The target was a DUF7352 domain-containing protein from Desulfogranum, possibly just one domain of it: MKTIRKYHLQPNKHQTIKLPTGSRILGVDAKGEDTPVLWALVDPEKDTELKSLALYATGTELPDDPGHYLGSFQLFDGTLEFHAFEEQTLSTQE

The starting binder was an antibody Fv: VH: QVHLVQSGSELKKPGASVKVSCKASGYNITVWTYKWVRQAPGQGLEWMGWIFIFDGEIAYAQGFTGRFVFSLDTSVDTAFLEISSLKTEDTGIYYCATYAIPNDDYLYDDDDGSYVWGRGTLVTVSS VL: QSVLTQPPSASGTPGQSVNISCSGSSSNIGSGYTYWYQQLPGTAPKLLIYRNDKRPSGVPDRFSGSKSDTSASLAISGLRSEDEADYYCATFDKTLIQYLFGGGTKLTVL

Co-folded model of the target and the binder:
Amino acid sequence: MKTIRKYHLQPNKHQTIKLPTGSRILGVDAKGEDTPVLWALVDPEKDTELKSLALYATGTELPDDPGHYLGSFQLFDGTLEFHAFEEQTLSTQE
Amino acid sequence: QVHLVQSGSELKKPGASVKVSCKASGYNITVWTYKWVRQAPGQGLEWMGWIFIFDGEIAYAQGFTGRFVFSLDTSVDTAFLEISSLKTEDTGIYYCATYAIPNDDYLYDDDDGSYVWGRGTLVTVSS
Amino acid sequence: QSVLTQPPSASGTPGQSVNISCSGSSSNIGSGYTYWYQQLPGTAPKLLIYRNDKRPSGVPDRFSGSKSDTSASLAISGLRSEDEADYYCATFDKTLIQYLFGGGTKLTVL
Repeated sequence: MKTIRKYHLQPNKHQTIKLPTGSRILGVDAKGEDTPVLWALVDPEKDTELKSLALYATGTELPDDPGHYLGSFQLFDGTLEFHAFEEQTLSTQE
Repeated sequence: QVHLVQSGSELKKPGASVKVSCKASGYNITVWTYKWVRQAPGQGLEWMGWIFIFDGEIAYAQGFTGRFVFSLDTSVDTAFLEISSLKTEDTGIYYCATYAIPNDDYLYDDDDGSYVWGRGTLVTVSS
Repeated sequence: QSVLTQPPSASGTPGQSVNISCSGSSSNIGSGYTYWYQQLPGTAPKLLIYRNDKRPSGVPDRFSGSKSDTSASLAISGLRSEDEADYYCATFDKTLIQYLFGGGTKLTVL
């Protein structure tokens, strides 16, 4: 049975999160007192795997291939704006 | 429980420097910023600015862009405020503050972080 | 001179209700969120209200916030002697690009 879960993002440009296998990332947002989160459609019964994410501030330089866009969020009443990507893990680290 | 533990009171002479520390303590937490607030004796609260953990970006409020320096040591979850060339009007209590989030595998709806203020560091500058 | 204007003092008797006003502008209260802090004598400020009208866990519901146009208000019902404190409104100003505190209101009970 699938459900939607909320995960907090870390204050790091590159990071990993642990999601059930086969999860679909739905998007990103900021909740509460500037608390960036990620929404995912998950099957709680599945084992977890690591997903790689990257955060970039608006106006900064990105790599040529930053990965799959997940959306944006704002912090401090719009003073800072960030964009989140699921990094391409085309390598066979799995 | 999350706490911000600030360094102890400081008594300084004009022209000296002081470095106030603010250590976040608590099991498995995430913070994104440290904010600094000054309160002179008998006066109201003043925002001094904040430091953003993501990339060390700093925003100083107007009037705090000179002798005041924010910094981080993320290896020990500590933020610092350094005041150089101290003046008697720098006397006051200096607070740090943050919003601390527990590092759970996932968050329920309306997950609650903690609004945390340090107890303050009294800096007294007198001849 | 504070950009956010609060009355310097307010008073009430136990059980009464009081309102503390905070007047700003379209670049601060009118365009963003207002926060309220309580500071008991000799202690650090404590957040009472965030994002105009929300209470953090542990703040009693007799404290409430509201916002209309460029003004905000903190309402305290069922006043108690322990409510005697300084109260500050706070917001972000998009023109000055900085956070602001109001000048503070000293609440006296009784």

The antibody covered a site made of strands and loops. It reached from the target strand around Lys6 and His8, past Pro11, to a hydrophobic patch including Leu75, Phe76 and Phe82, and also met an acidic loop carrying Glu33.

Antibody residues are marked HC (heavy chain) or LC (light chain) and numbered sequentially along each chain; unmarked residues are the target's. All structures were modelled, and every verdict on binding is a prediction drawn from them. Each mutant was compared with its parent, the best design up to that point.

The first mutant combined HC tryptophan 32 to phenylalanine, HC tyrosine 106 to glutamate and LC tyrosine 35 to threonine. The tryptophan had rested against Leu9, Gln10, Pro11 and Pro36, the HC tyrosine against Arg5 and Tyr7, and the LC tyrosine against Glu33. The modelled interaction got weaker. HC Phe32 kept the same neighbours, but LC Thr35 lost Glu33. HC Glu106 touched Ile17 and paired its backbone with His8, while HC Leu107 lost its backbone hydrogen bond to Lys6. Any of these changes could have been responsible.

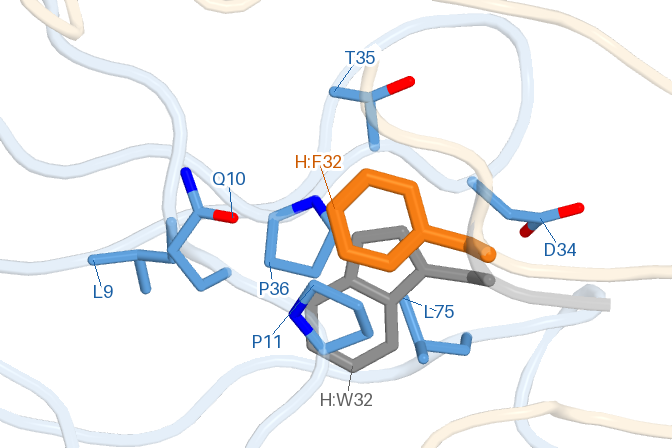
HC tryptophan 32 to phenylalanine near Leu9, Pro11 and Pro36, with the old side chain gray, the new one orange and target residues blue. Dashes in these pictures mark polar contacts in a single prediction; only those that persist from model to model count as bonds in the text.

HC tyrosine 99 to phenylalanine removed the hydroxyl from a ring lying against Glu33 and Thr35. Predicted binding stayed about the same, and the parent was kept. The ring still met Glu33, though no longer Thr35, suggesting that the hydroxyl contributed little.

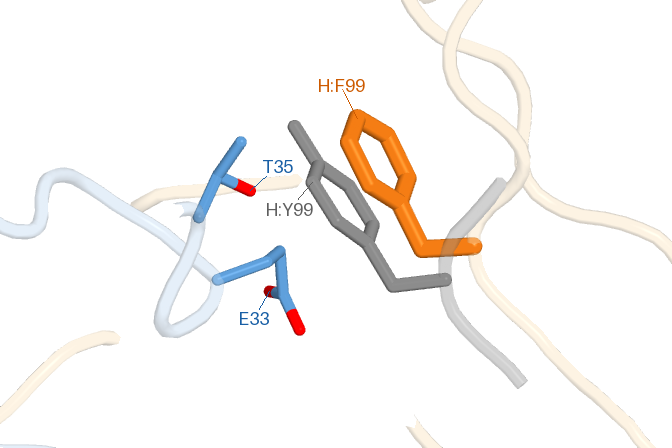
HC tyrosine 99 to phenylalanine beside Glu33 and Thr35.

Next, HC tryptophan 32 to serine was paired with HC aspartate 109 to glycine. The tryptophan had sat among Leu9, Gln10, Pro11 and Pro36, whereas the aspartate only grazed Lys6. The modelled interaction became far weaker. The antibody could not be placed reliably, so there were no new contacts to read. Losing the large ring is a plausible cause, although glycine may also have loosened its loop.

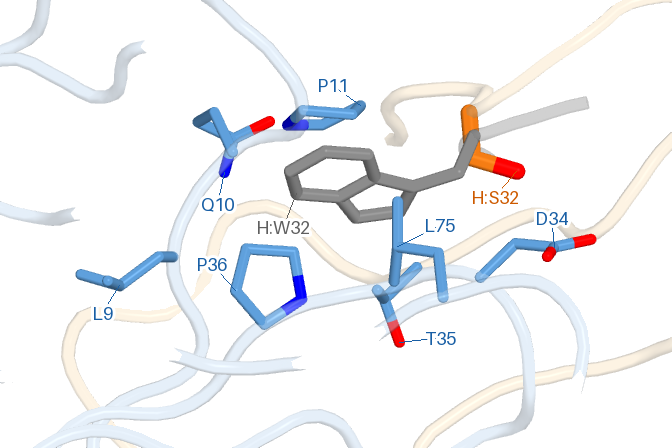
HC tryptophan 32 to serine among Leu9, Gln10, Pro11 and Pro36.

LC tyrosine 35 to alanine, made alone, cut back a side chain that leaned on Glu33. This weakened the modelled interaction. Alanine made no lasting contact with the target, so the ring's reach to the acidic loop probably mattered.

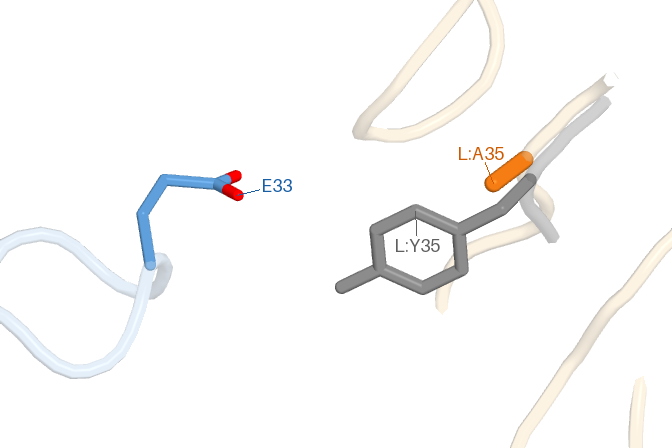
LC tyrosine 35 to alanine next to Glu33.

HC isoleucine 53 to arginine and HC tyrosine 115 to asparagine changed residues touching Pro11 and Glu33, respectively. The computed interaction was essentially unchanged, and neither was retained. Arginine still lay against Pro11, while asparagine hardly reached Glu33. New contacts elsewhere, including a salt bridge from HC Asp112 to Lys6, may have offset the lost packing.

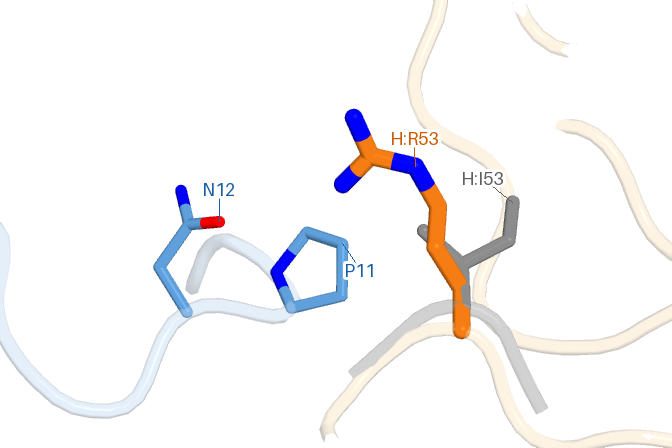
HC isoleucine 53 to arginine by Pro11 and Asn12.

Another mutant joined HC phenylalanine 54 to valine with LC arginine 51 to serine. The phenylalanine had nestled among Pro11, Asn12, Lys13, Leu55 and Phe82; the arginine just brushed Gly32. Predicted binding weakened, and no trustworthy arrangement of the complex emerged. Valine was probably too small to fill the ring's space, but the two mutations were not tested separately.

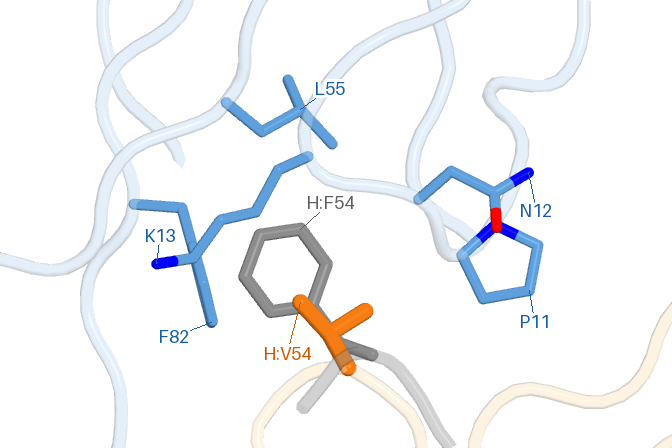
HC phenylalanine 54 to valine with Pro11, Asn12, Lys13, Leu55 and Phe82.

HC phenylalanine 54 to asparagine revisited that space, together with HC threonine 33 to tryptophan and LC tyrosine 99 to valine, both at positions touching Phe76. The result was a weaker modelled interaction. HC Asn54 hydrogen-bonded to the Pro11 backbone but packed only against Phe82. HC Trp33 kept Phe76, and LC Val99 lost it. The new polar contact apparently could not repay the lost aromatic packing, though the bulky tryptophan might share the blame.

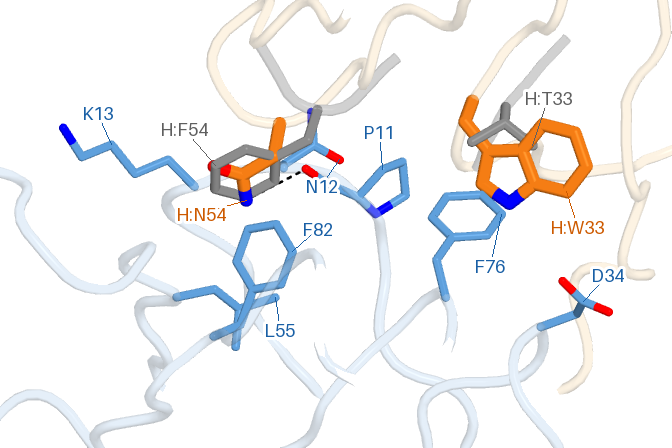
HC phenylalanine 54 to asparagine and HC threonine 33 to tryptophan, near Pro11, Phe76 and Phe82.

Then came HC threonine 33 to serine, HC phenylalanine 52 to leucine and HC leucine 107 to valine. The threonine had touched Phe76, and the phenylalanine Leu75, Phe76, Leu80 and Phe82. The leucine had lain along Lys6 and His8, its backbone bonded to that of Lys6. The modelled interaction got far stronger, and this mutant became the parent.

HC Ser33 held on to Phe76. HC Leu52 gave up only Leu80, which HC Trp50 and HC Glu57 picked up. HC Val107 kept the backbone bond and added Tyr7, and HC Asp112 replaced HC Asn103 as hydrogen-bond partner to His8. Smaller side chains may have let the surfaces settle together, and valine suits a strand-like backbone, but no single mutation can be credited.

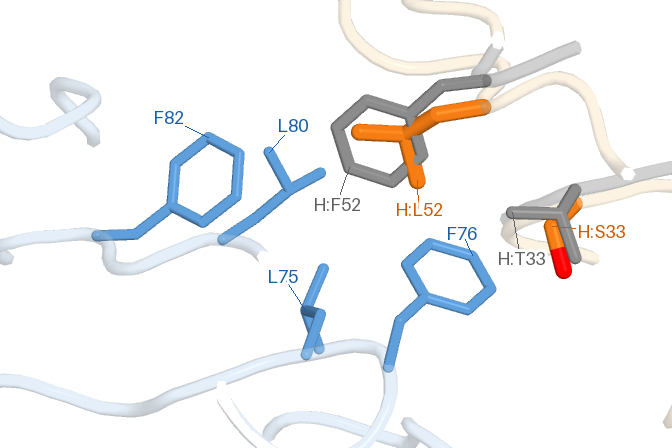
HC phenylalanine 52 to leucine and HC threonine 33 to serine, facing Leu75, Phe76, Leu80 and Phe82.

On this parent, HC phenylalanine 54 to tyrosine altered the ring touching Pro11, Leu55 and Phe82, while HC isoleucine 101 to leucine reshaped a contact with His8 and Thr35. The computed interaction came out weaker. Both residues kept their neighbours, and the tyrosine even added a hydrogen bond to the Leu55 backbone. Elsewhere, HC Leu52 lost its packing against Leu75 and HC Asp112 against His8, but the contacts offer no clear explanation.

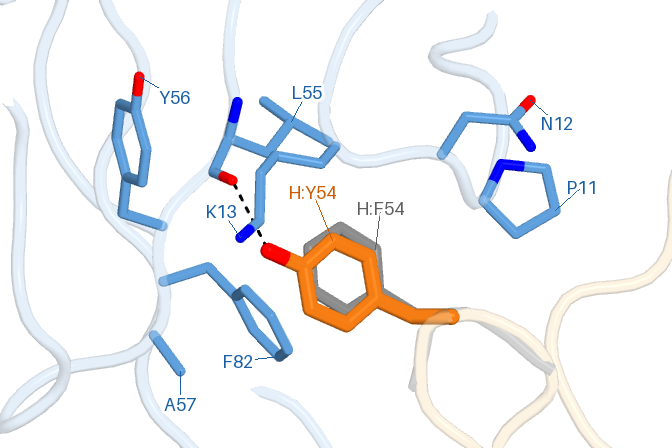
HC phenylalanine 54 to tyrosine amid Pro11, Lys13, Leu55 and Phe82.

HC tyrosine 115 to tryptophan enlarged a residue that both touched and hydrogen-bonded to Glu33. Predicted strength held about level, so the parent stayed. Tryptophan did both jobs too, suggesting that either ring could serve.

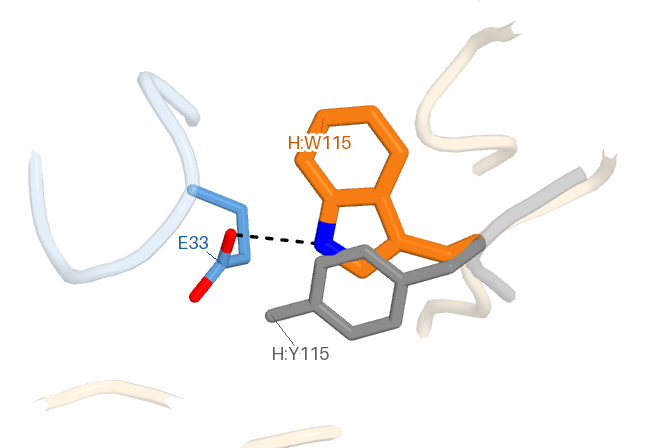
HC tyrosine 115 to tryptophan alongside Glu33.

The next mutant carried HC serine 33 to alanine, HC leucine 52 to serine and LC glycine 30 to alanine. The old serine had met Phe76, the leucine had met Leu75, Phe76 and Phe82, and the glycine had no stable partner on the target. The modelled interaction weakened. HC Ala33 still touched Phe76 and LC Ala30 remained unengaged, but HC Ser52 merely skimmed Leu80. Uncovering the hydrophobic patch seems the likeliest cost.

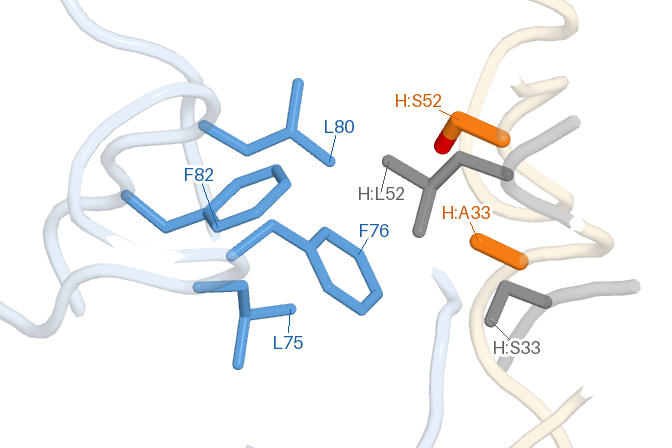
HC leucine 52 to serine and HC serine 33 to alanine, opposite Leu75, Phe76, Leu80 and Phe82.

HC threonine 30 to isoleucine was tried with HC glycine 113 to leucine. The threonine had hydrogen-bonded to Gln10 and rested against it and Pro11; the glycine made no consistent contact. The modelled interaction grew stronger, and both mutations were carried forward. HC Ile30 kept only the packing against Gln10, while HC Leu113 reached Thr35. HC Lys35 gained a salt bridge to Asp34 and LC Tyr99 a hydrogen bond to Asp77, although some contacts with Leu75 and His8 lapsed. Closer engagement of the acidic loop may have outweighed those losses.

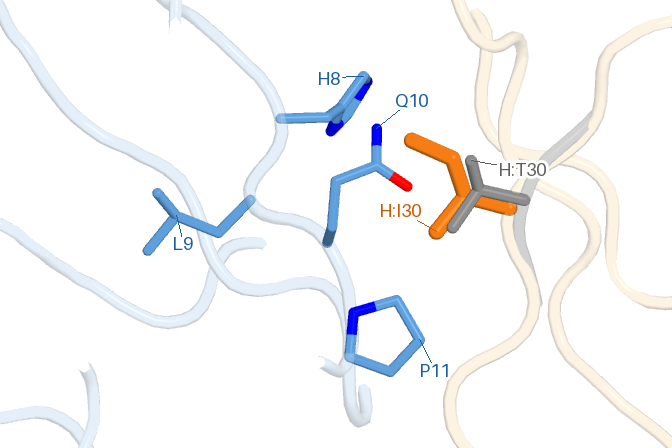
HC threonine 30 to isoleucine near His8, Leu9, Gln10 and Pro11.

LC tyrosine 33 to lysine placed a positive charge at a position that scarcely reached Asp77. It made little difference to predicted binding and was not kept. The lysine only grazed Glu33, without forming a salt bridge, while LC Tyr35 gained a hydrogen bond to that glutamate. The position was probably too peripheral to matter.

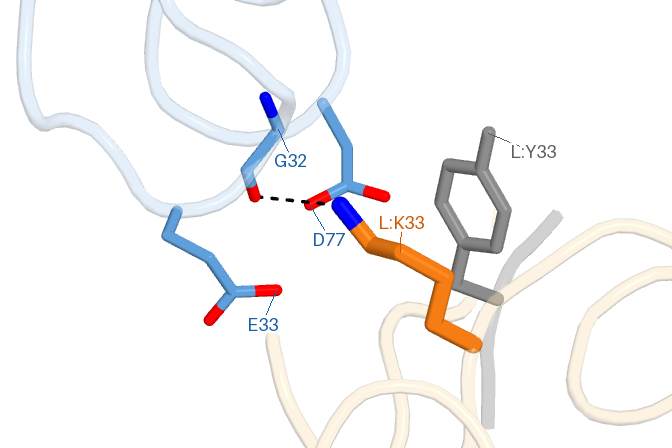
LC tyrosine 33 to lysine with Gly32, Glu33 and Asp77.

HC isoleucine 101 to valine trimmed one carbon from the side chain against His8 and Thr35. The computed interaction strengthened, making this the new parent. Valine kept both neighbours. HC Leu52 regained Leu75, HC Asp112 recovered its hydrogen bond to His8 and HC Leu113 met Glu33, though LC Tyr99 lost Phe76. Since leucine here had been part of a mutant predicted to bind more weakly, a compact side chain branched near the backbone may fit best.

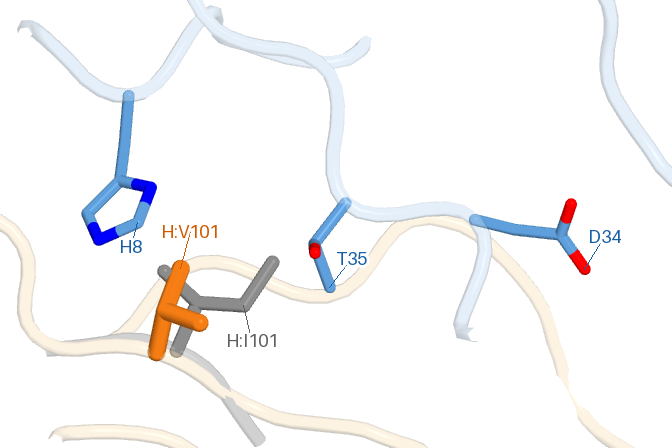
HC isoleucine 101 to valine beside His8, Asp34 and Thr35.

LC tyrosine 33 to asparagine replaced a ring that now just brushed Gly32. The modelled interaction remained much as it was, and the parent stood. Asparagine found no steady partner, again consistent with a position at the interface's edge.

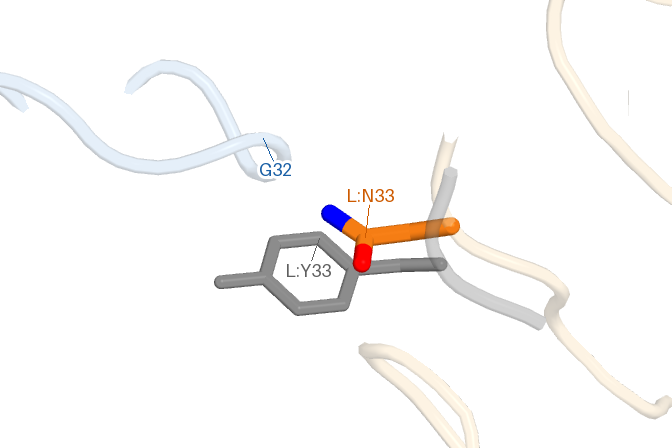
LC tyrosine 33 to asparagine near Gly32.

The best design overall carried six mutations, all in HC: threonine 30 to isoleucine, threonine 33 to serine, phenylalanine 52 to leucine, isoleucine 101 to valine, leucine 107 to valine and glycine 113 to leucine. Its modelled interaction was far stronger than the starting antibody's, and its interface was predicted with confidence.

Its sequence was: VH: QVHLVQSGSELKKPGASVKVSCKASGYNIIVWSYKWVRQAPGQGLEWMGWILIFDGEIAYAQGFTGRFVFSLDTSVDTAFLEISSLKTEDTGIYYCATYAVPNDDYVYDDDDLSYVWGRGTLVTVSS VL: QSVLTQPPSASGTPGQSVNISCSGSSSNIGSGYTYWYQQLPGTAPKLLIYRNDKRPSGVPDRFSGSKSDTSASLAISGLRSEDEADYYCATFDKTLIQYLFGGGTKLTVL

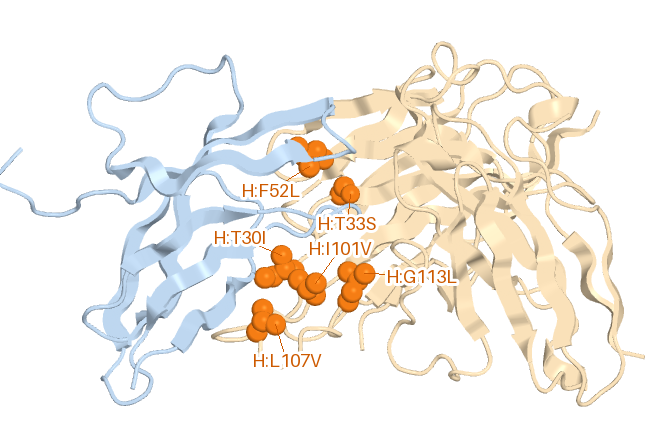
The whole final complex, with the target pale blue, the antibody pale orange and side chains that differ from the start as orange spheres.

For this target, the predictions favor large aromatic side chains around Pro11: HC Trp32 against Leu9 and Pro36, and HC Phe54 against Leu55 and Phe82. Every mutant replacing either was predicted to bind more weakly, even with a similar ring, though each also carried other mutations. At the acidic loop they favor LC Tyr35 against Glu33, the one ring whose removal alone weakened the modelled interaction.

Around those rings, the predictions favor compact residues: HC Leu52 and HC Ser33 on the Phe76 patch, HC Val101 against His8 and Thr35, and HC Val107 with its backbone paired to Lys6. The hydrophobic pair HC Ile30 and HC Leu113 was favored beside Gln10 and the acidic loop, while LC position 33 and HC positions 53, 99 and 115 tolerated the substitutions tried. The models argue against shrinking the key rings, putting a small polar residue at HC position 52, or trading hydrophobic packing for an extra hydrogen bond.